# Minibinder variants against a Synechococcus nucleoside triphosphate pyrophosphatase

The target is nucleoside triphosphate pyrophosphatase from Synechococcus sp.

Target sequence: MLPPIVLASQSPARRQLLKAAGIPFRVQPSYFDESQIKSSDPVELVQKLASAKAEVVAAQQREPVLVVGADSVLYLDGEILGKPPNALEAERRLRQMRGEVGELYTGHALIDTKQNRRLTHYAVTRVFFAKPSDEEIRAYVATGEPLNCAGCFAIDGRGSLFVERIEGCPGNVIGLSLPLLRRMMQELGYSLTDAWS

Starting binder sequence: QGGEITDEQYEQLRKAFIRYIKREYARYGLTPEDAEEIIRALTDAEALREFLRRHPLAAYAFKDFLLAFGFELEDYLRYLER

The two are predicted to dock like this:
Amino acid sequence: MLPPIVLASQSPARRQLLKAAGIPFRVQPSYFDESQIKSSDPVELVQKLASAKAEVVAAQQREPVLVVGADSVLYLDGEILGKPPNALEAERRLRQMRGEVGELYTGHALIDTKQNRRLTHYAVTRVFFAKPSDEEIRAYVATGEPLNCAGCFAIDGRGSLFVERIEGCPGNVIGLSLPLLRRMMQELGYSLTDAWS
Amino acid sequence: QGGEITDEQYEQLRKAFIRYIKREYARYGLTPEDAEEIIRALTDAEALREFLRRHPLAAYAFKDFLLAFGFELEDYLRYLER
Repeated sequence: MLPPIVLASQSPARRQLLKAAGIPFRVQPSYFDESQIKSSDPVELVQKLASAKAEVVAAQQREPVLVVGADSVLYLDGEILGKPPNALEAERRLRQMRGEVGELYTGHALIDTKQNRRLTHYAVTRVFFAKPSDEEIRAYVATGEPLNCAGCFAIDGRGSLFVERIEGCPGNVIGLSLPLLRRMMQELGYSLTDAWS
Repeated sequence: QGGEITDEQYEQLRKAFIRYIKREYARYGLTPEDAEEIIRALTDAEALREFLRRHPLAAYAFKDFLLAFGFELEDYLRYLER
């Protein structure tokens, strides 16, 4: 029997990914202070952050559950880019991204409180950015959408105008790789398709 | 697509947003005073509508926050106006 799934994320995009896939879940944000974890390695960073968020939420559970934690950053020109601190920085980053190829790293943590097991993995997707004008960038930032997005864009929203193509899992860019989650569930002995019945 | 917010869900949403906005207000171009204003407005539909009209980035932030829990702005406003 698949335990109830708890998403340890406040991201509407991650919520929508699970909902669209027909996977029942509830949301419980971790409120983990992400500044406590620093790394120049995008893989290490996203995995530690995903794990830390899942651990905080798992510790709060009174019933057997599967806790899903995630964290995403854009890696571009040797820089790790998370969420921008404000609109001006979002504009600067979008200009930096123009015409470039970035790597979207998403760390995935899965904590099974029934079996007392935990898994941490990551996925990477290459993102080929368009060349929006300065006016288009200002208009995009004015919508507010990029302010809560790692890399200052949402491929599943208005930011779709500014991504030419990707190489890798599209859900990974949005914030959660469902094929990776499927494999992680299988490693714990579950079939995620059991959520469909 | 929205739904009817229960009293318990309303209190959970309001408390969670207060925690969020106290931490993140500067990201949306708000001053500390603006953050206090939206917090007070969370219980008053007219005040909330007016605040969000004056602060479009904060409007997006609040709508995005509600969507994470499966609700639309109109669901929240209907609760306040009941």

All structures and binding effects here are computed predictions, and none comes from an experimental measurement.

## 1. Arginine 19 to isoleucine

The first variant changes arginine 19 to isoleucine in binder helix 1. The starting design cannot be placed reliably on the target, so the arginine's partners are unknown. The mutation is predicted to improve binding and is kept. Ile19 rests against target Tyr31, suggesting that a compact hydrophobic side chain suits this aromatic ring.

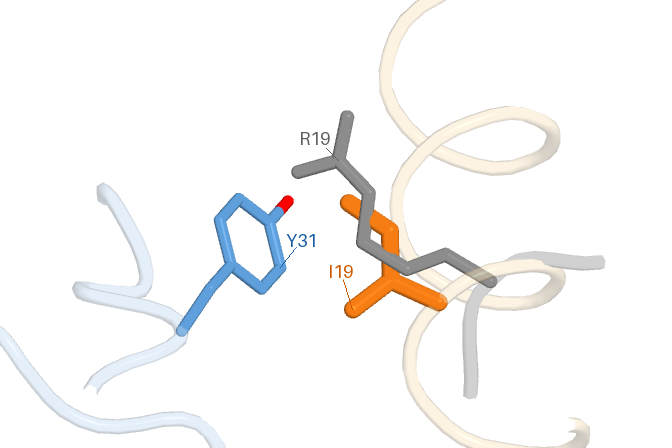
Arginine 19 to isoleucine beside target Tyr31, with the old side chain gray, the new one orange and target residues blue. Only one of the repeated predictions is pictured each time, with dashes for its possible hydrogen bonds; the discussion ignores those that don't recur across predictions.

## 2. Aspartate 64 to isoleucine

In helix 4, binder Asp64 touches target Pro12 and hydrogen-bonds to target Asn148. Changing aspartate 64 to isoleucine is predicted to impair binding, so aspartate stays. Isoleucine still meets Pro12, but its side chain cannot form hydrogen bonds, and it may be a poor neighbor for the polar amide of Asn148.

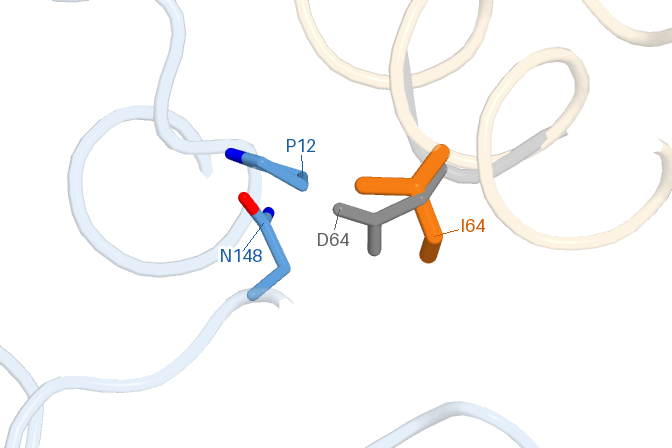
Aspartate 64 to isoleucine, with target Pro12 and Asn148.

## 3. Alanine 68 to leucine

This variant takes alanine 68 to leucine, where helix 4 lies against target Gln10 and Pro12. It is predicted to be very damaging and is dropped. The binder no longer has a dependable placement on the target. Alanine's methyl group probably fits a space too tight for leucine.

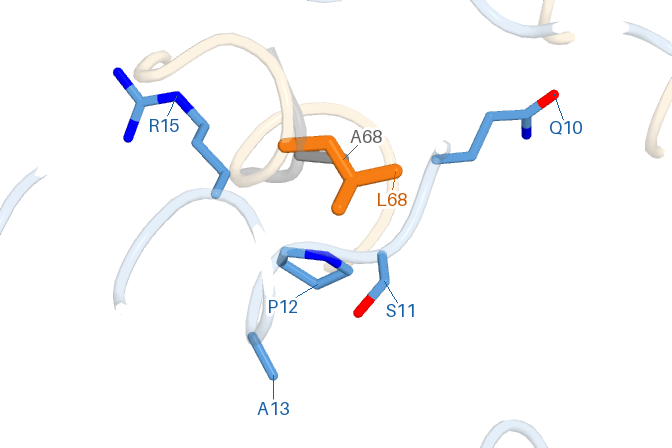
Alanine 68 to leucine, overlaid on the earlier design's pose, with target Gln10, Ser11, Pro12, Ala13 and Arg15.

## 4. Phenylalanine 69 to histidine

The next binder residue, Phe69, contacts target Val27 and Pro29. Mutating phenylalanine 69 to histidine is predicted to be very harmful, and phenylalanine is retained. No trustworthy bound arrangement emerges. The smaller, more polar ring likely makes a poor cover for these nonpolar target residues.

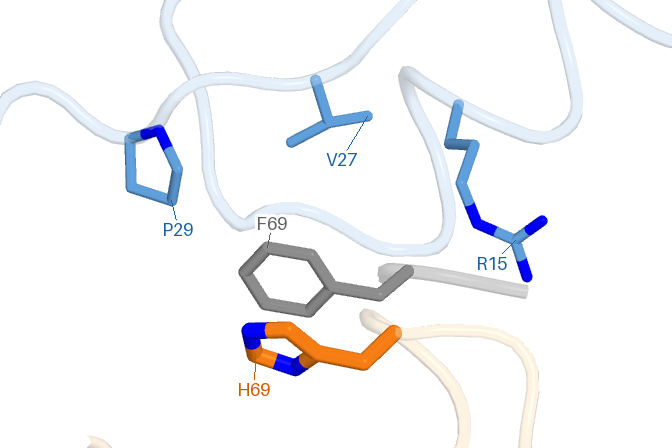
Phenylalanine 69 to histidine, with target Arg15, Val27 and Pro29.

## 5. Isoleucine 19 to threonine

Binder Ile19 sits against target Tyr31. The change of isoleucine 19 to threonine is predicted to impair binding and is not kept. Threonine only grazes the tyrosine. It branches as isoleucine does but is shorter and carries a hydroxyl, so it probably offers too little hydrophobic surface.

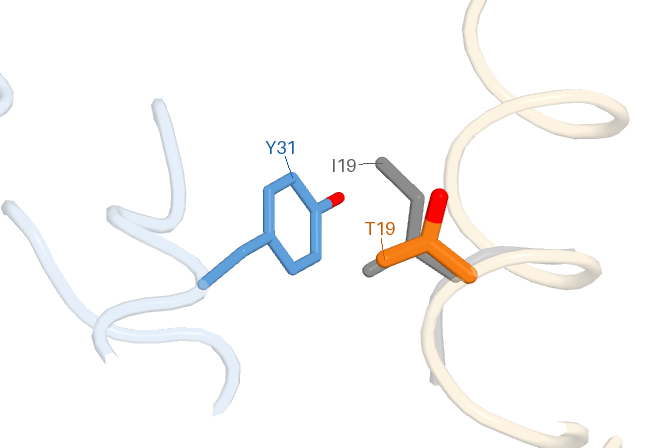
Isoleucine 19 to threonine, with target Tyr31.

## 6. Alanine 16 to glycine

One helical turn from Ile19, binder Ala16 also touches target Tyr31. Changing alanine 16 to glycine is predicted to be advantageous, making this the best design so far. Gly16 has little contact with Tyr31, while binder Tyr20 and Phe65 both come against target Gln10. Glycine usually costs helix stability, but removing the methyl group may let the surrounding residues settle closer to the target.

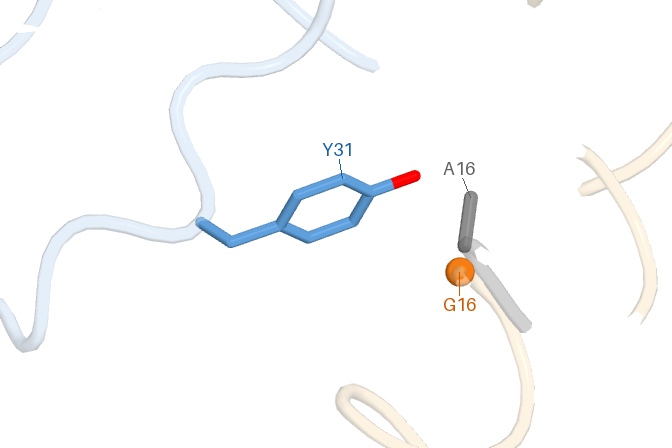
Alanine 16 to glycine, with target Tyr31.

## 7. Aspartate 64 to phenylalanine

Here the mutation is aspartate 64 to phenylalanine, replacing the residue that touches target Pro12 and hydrogen-bonds to Asn148. It is predicted to be harmful, and aspartate remains. The ring contacts both target residues without that bond. Binder Tyr28 now touches and hydrogen-bonds to Asn148, while binder Phe65 leaves target Gln10. As with isoleucine, a hydrophobic group seems ill suited to this partly polar site.

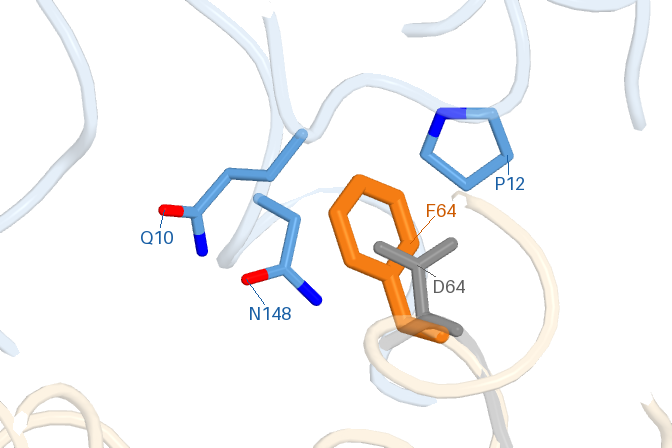
Aspartate 64 to phenylalanine, with target Gln10, Pro12 and Asn148.

## 8. Glutamine 1 to asparagine

Gln1, in the binder's N-terminal loop, has no lasting contact with the target. Shortening glutamine 1 to asparagine is predicted to be helpful, and the mutation is carried forward. Asn1 hydrogen-bonds to target Arg15. The shorter amide may be better placed for this, although chain ends tend to be mobile and the bond need not be the cause of the gain.

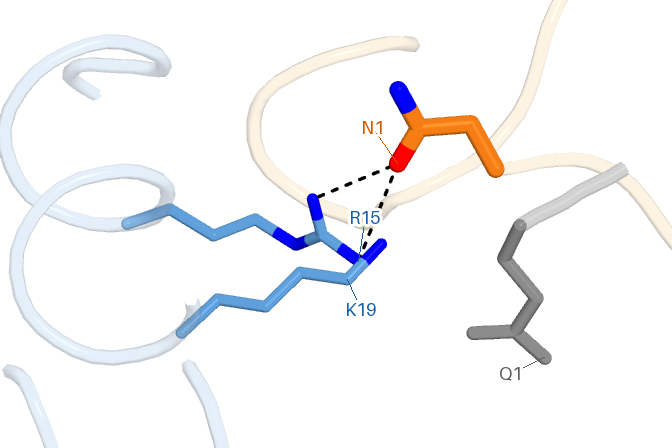
Glutamine 1 to asparagine, with target Arg15 and Lys19.

## 9. Isoleucine 19 to arginine

This variant returns isoleucine 19 to arginine at the contact with target Tyr31. The reversal is predicted to impair binding severely, so isoleucine stays. Arginine also lies against Tyr31, and the contacts alone do not explain the loss. One possibility is the cost of confining a flexible, charged side chain where a hydrophobic one fits.

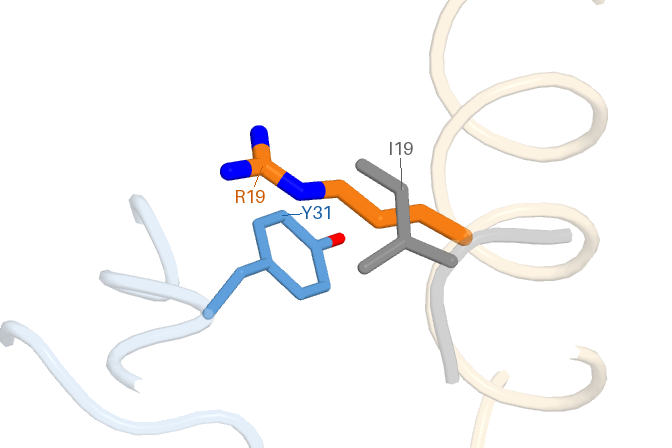
Isoleucine 19 to arginine, with target Tyr31.

## 10. Leucine 57 to tyrosine and phenylalanine 65 to histidine

Two helix 4 mutations come together: leucine 57 to tyrosine and phenylalanine 65 to histidine. Beforehand, Leu57 touches target Leu147 and Phe65 touches target Gln10. The pair is predicted to improve binding, and both enter the best design so far.

Tyr57 keeps the Leu147 contact, extends to target Ala87, Ala142 and Gly144, and hydrogen-bonds to the backbone of target Val141. His65 only brushes target Gln10 and Tyr31. The tyrosine's broad ring and hydroxyl offer a plausible explanation, but this variant does not separate the two mutations.

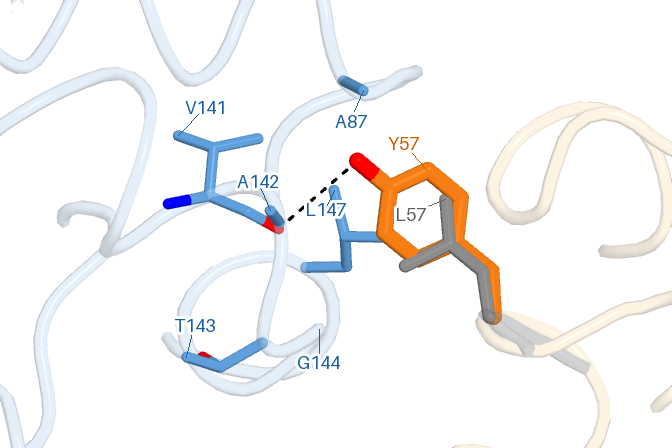
Leucine 57 to tyrosine, with target Ala87, Val141, Ala142, Thr143, Gly144 and Leu147.

## 11. Tyrosine 57 to leucine and glycine 70 to glutamate

This variant combines tyrosine 57 to leucine with glycine 70 to glutamate. Tyr57 covers the target patch around Ala142 and Leu147, while Gly70, in a binder loop, skims target Arg15. Together they are predicted to be very damaging, and neither is kept.

Leu57 reaches only Leu147. Glu70 lies against Arg15 and forms salt bridges with it and target Lys19. Binder His65 gains a hydrogen bond to target Gln10, and the backbone of binder Leu67 gains one to Arg15. Meanwhile, binder Asn1 loses its bond to Arg15, and binder Ala68 leaves target Pro12. The new polar contacts may fail to offset the missing tyrosine, though glutamate could carry its own cost.

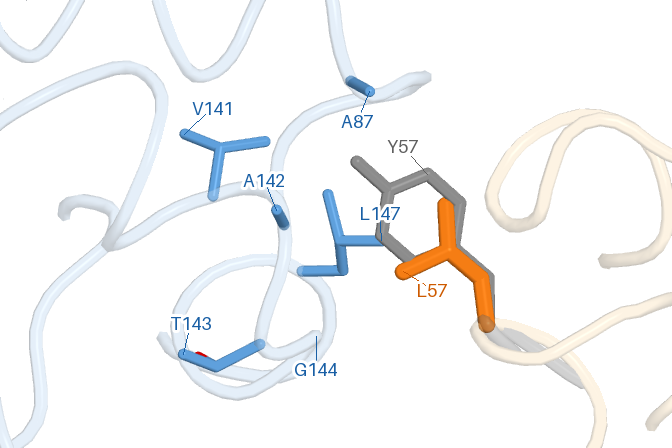
Tyrosine 57 to leucine, with target Ala87, Val141, Ala142, Thr143, Gly144 and Leu147.

## 12. Tyrosine 20 to threonine and alanine 68 to methionine

Binder Tyr20, in helix 1, hydrogen-bonds to target Asn148, and Ala68 fits against target Gln10 and Pro12. Changing tyrosine 20 to threonine along with alanine 68 to methionine is predicted to impair binding greatly. Both are discarded.

Thr20 bonds to Gln10 instead. Met68 keeps alanine's partners, reaches target Pro29 and hydrogen-bonds through its backbone to target Arg15. Binder Tyr28 gains a bond to Asn148, but binder Phe69 loses target Val27. Crowding at position 68 would agree with the leucine variant, although the loss of Tyr20 may also matter.

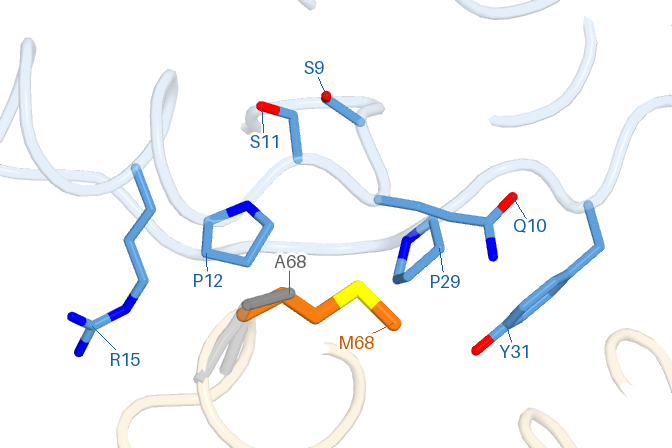
Alanine 68 to methionine, with target Ser9, Gln10, Ser11, Pro12, Arg15, Pro29 and Tyr31.

## 13. Tyrosine 57 to threonine

Binder Tyr57 contacts target Ala87, Ala142, Gly144 and Leu147 and bonds to the Val141 backbone. Taking tyrosine 57 to threonine is predicted to be harmful, so tyrosine stays. Threonine retains only Gly144 and Leu147. Target Asn148 also gains a hydrogen bond from binder Arg27 and loses the one with Asp64. A hydroxyl on so short a side chain apparently cannot substitute for tyrosine's reach.

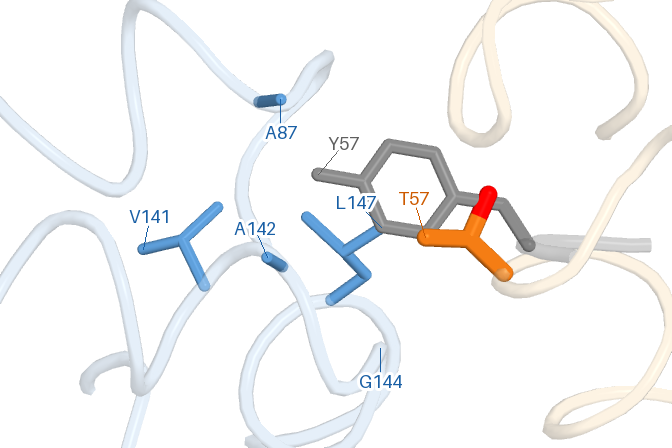
Tyrosine 57 to threonine, with target Ala87, Val141, Ala142, Gly144 and Leu147.

## 14. Aspartate 64 to lysine

Mutating aspartate 64 to lysine reverses the charge of the residue that touches target Pro12 and bonds to Asn148. The swap is predicted to be tolerated, with little change, and the best design so far stands.

Lys64 keeps only Pro12. Binder Tyr28 and Tyr60 come against Asn148, with Tyr28 forming a hydrogen bond. Binder Tyr20 loses its bond to Asn148, and Arg27 loses its bond to the target Leu147 backbone. Alongside the isoleucine and phenylalanine variants, made on earlier designs, this suggests that polarity matters more here than the sign of the charge.

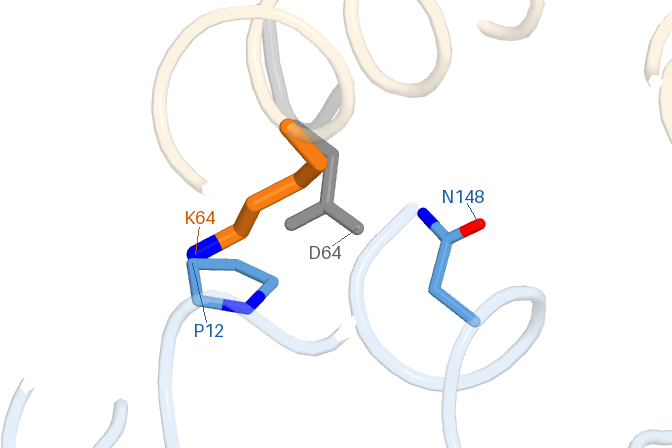
Aspartate 64 to lysine, with target Pro12 and Asn148.

## 15. Asparagine 1 to glycine

Binder Asn1 hydrogen-bonds to target Arg15. Changing asparagine 1 to glycine is predicted to be harmless but brings no clear gain, so asparagine remains. Gly1 has no persistent partner, and the contacts around target Leu147 and Asn148 rearrange as in the preceding variant. The Arg15 bond thus appears dispensable, which leaves asparagine's earlier advantage over glutamine unexplained.

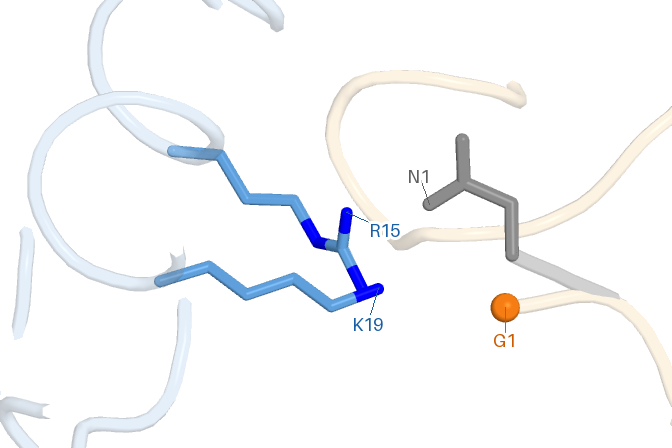
Asparagine 1 to glycine, with target Arg15 and Lys19.

## 16. Arginine 23 to isoleucine and arginine 27 to lysine

Helix 1 receives arginine 23 to isoleucine and arginine 27 to lysine. Arg23 touches target Asp33 and hydrogen-bonds to the Tyr31 backbone. Arg27 lies along target Lys83, Pro85 and Leu147 and bonds to the backbones of Pro84 and Leu147. The combination is predicted to be very harmful and is set aside.

Ile23 makes no stable contact. Lys27 keeps Pro85 and Leu147, including the latter's backbone bond, but loses Lys83 and Pro84. Binder Tyr20 also loses its bond to target Asn148. Arginine's length and branched hydrogen-bonding tip probably suit these backbone carbonyls, though the loss cannot be assigned to either position alone.

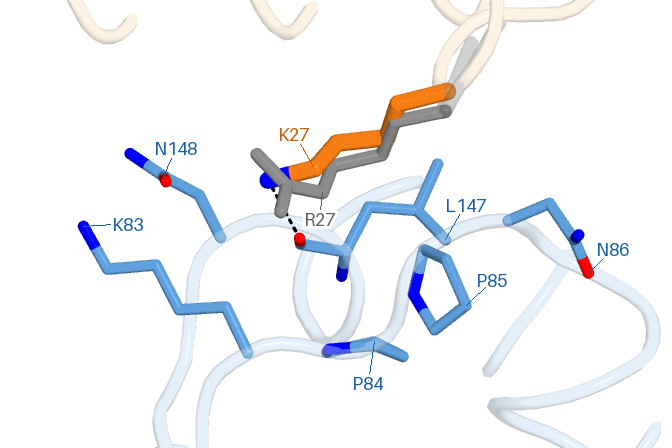
Arginine 27 to lysine, with target Lys83, Pro84, Pro85, Asn86, Leu147 and Asn148.

## 17. Tyrosine 57 to aspartate

This variant changes tyrosine 57 to aspartate, replacing the ring that meets target Ala87, Ala142, Gly144 and Leu147 and the hydroxyl bonded to Val141. It is predicted to be highly damaging and is not carried forward. The binder's position on the target becomes uncertain. A short, charged side chain likely both loses packing and resists burial against this largely nonpolar patch.

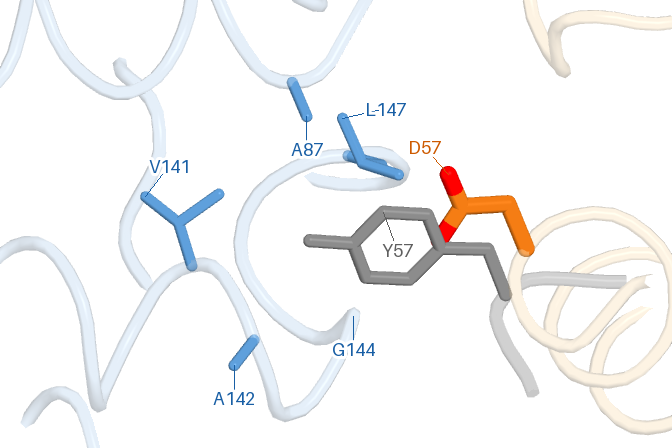
Tyrosine 57 to aspartate, with target Ala87, Val141, Ala142, Gly144 and Leu147.

## 18. Leucine 67 to valine

In helix 4, binder Leu67 leans on target Pro12. Shortening leucine 67 to valine is predicted to impair binding, and leucine is retained. Valine still touches Pro12, so the contacts give no clear explanation. Its shorter reach or weaker preference for helices may be responsible.

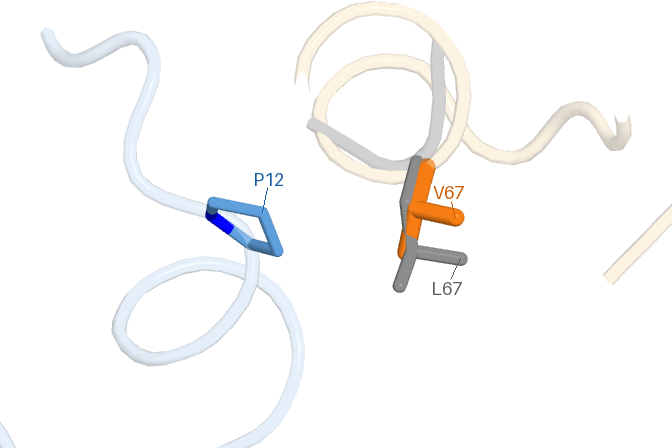
Leucine 67 to valine, with target Pro12.

## The final design

The best design overall is variant 10. Relative to the start, it carries glutamine 1 to asparagine, alanine 16 to glycine, arginine 19 to isoleucine, leucine 57 to tyrosine and phenylalanine 65 to histidine. It is predicted to bind far better than the starting design, and its interface is modelled with confidence.

Final binder sequence: NGGEITDEQYEQLRKGFIIYIKREYARYGLTPEDAEEIIRALTDAEALREFLRRHPYAAYAFKDHLLAFGFELEDYLRYLER

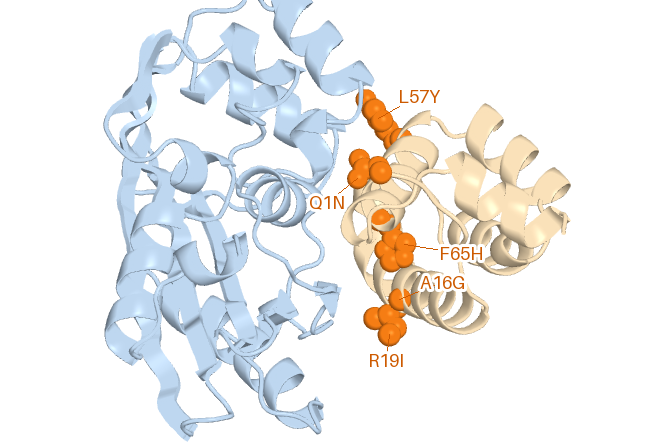
The whole final complex, with the target pale blue, the binder pale orange and side chains that differ from the start as orange spheres.

## What this target wants from a binder

On binder helix 1, the predictions favor hydrophobic isoleucine at position 19 against target Tyr31, with glycine nearby at 16. They also favor keeping the Arg23 and Arg27 pair, which reaches the target backbone at Tyr31, Pro84 and Leu147. Binder Tyr20 and Tyr28 meet target Asn148 and Leu147, respectively, but neither is tested alone.

On helix 4, the preferred design has tyrosine at 57, spanning target Ala87, Ala142, Gly144 and Leu147 and bonding to the Val141 backbone. Binder Tyr60, which is never varied, adjoins it on target Gly144 and Glu145. Around target Pro12, the predictions favor a polar residue of either charge at 64, leucine at 67 and a small alanine at 68. Position 69 does better with nonpolar phenylalanine over target Val27 and Pro29.

The predictions argue against threonine or arginine at 19, short polar residues at 57, hydrophobic residues at 64, bulk at 68 and a polar ring at 69. Extra salt bridges or hydrogen bonds do not ensure better predicted binding when this close fit is disturbed.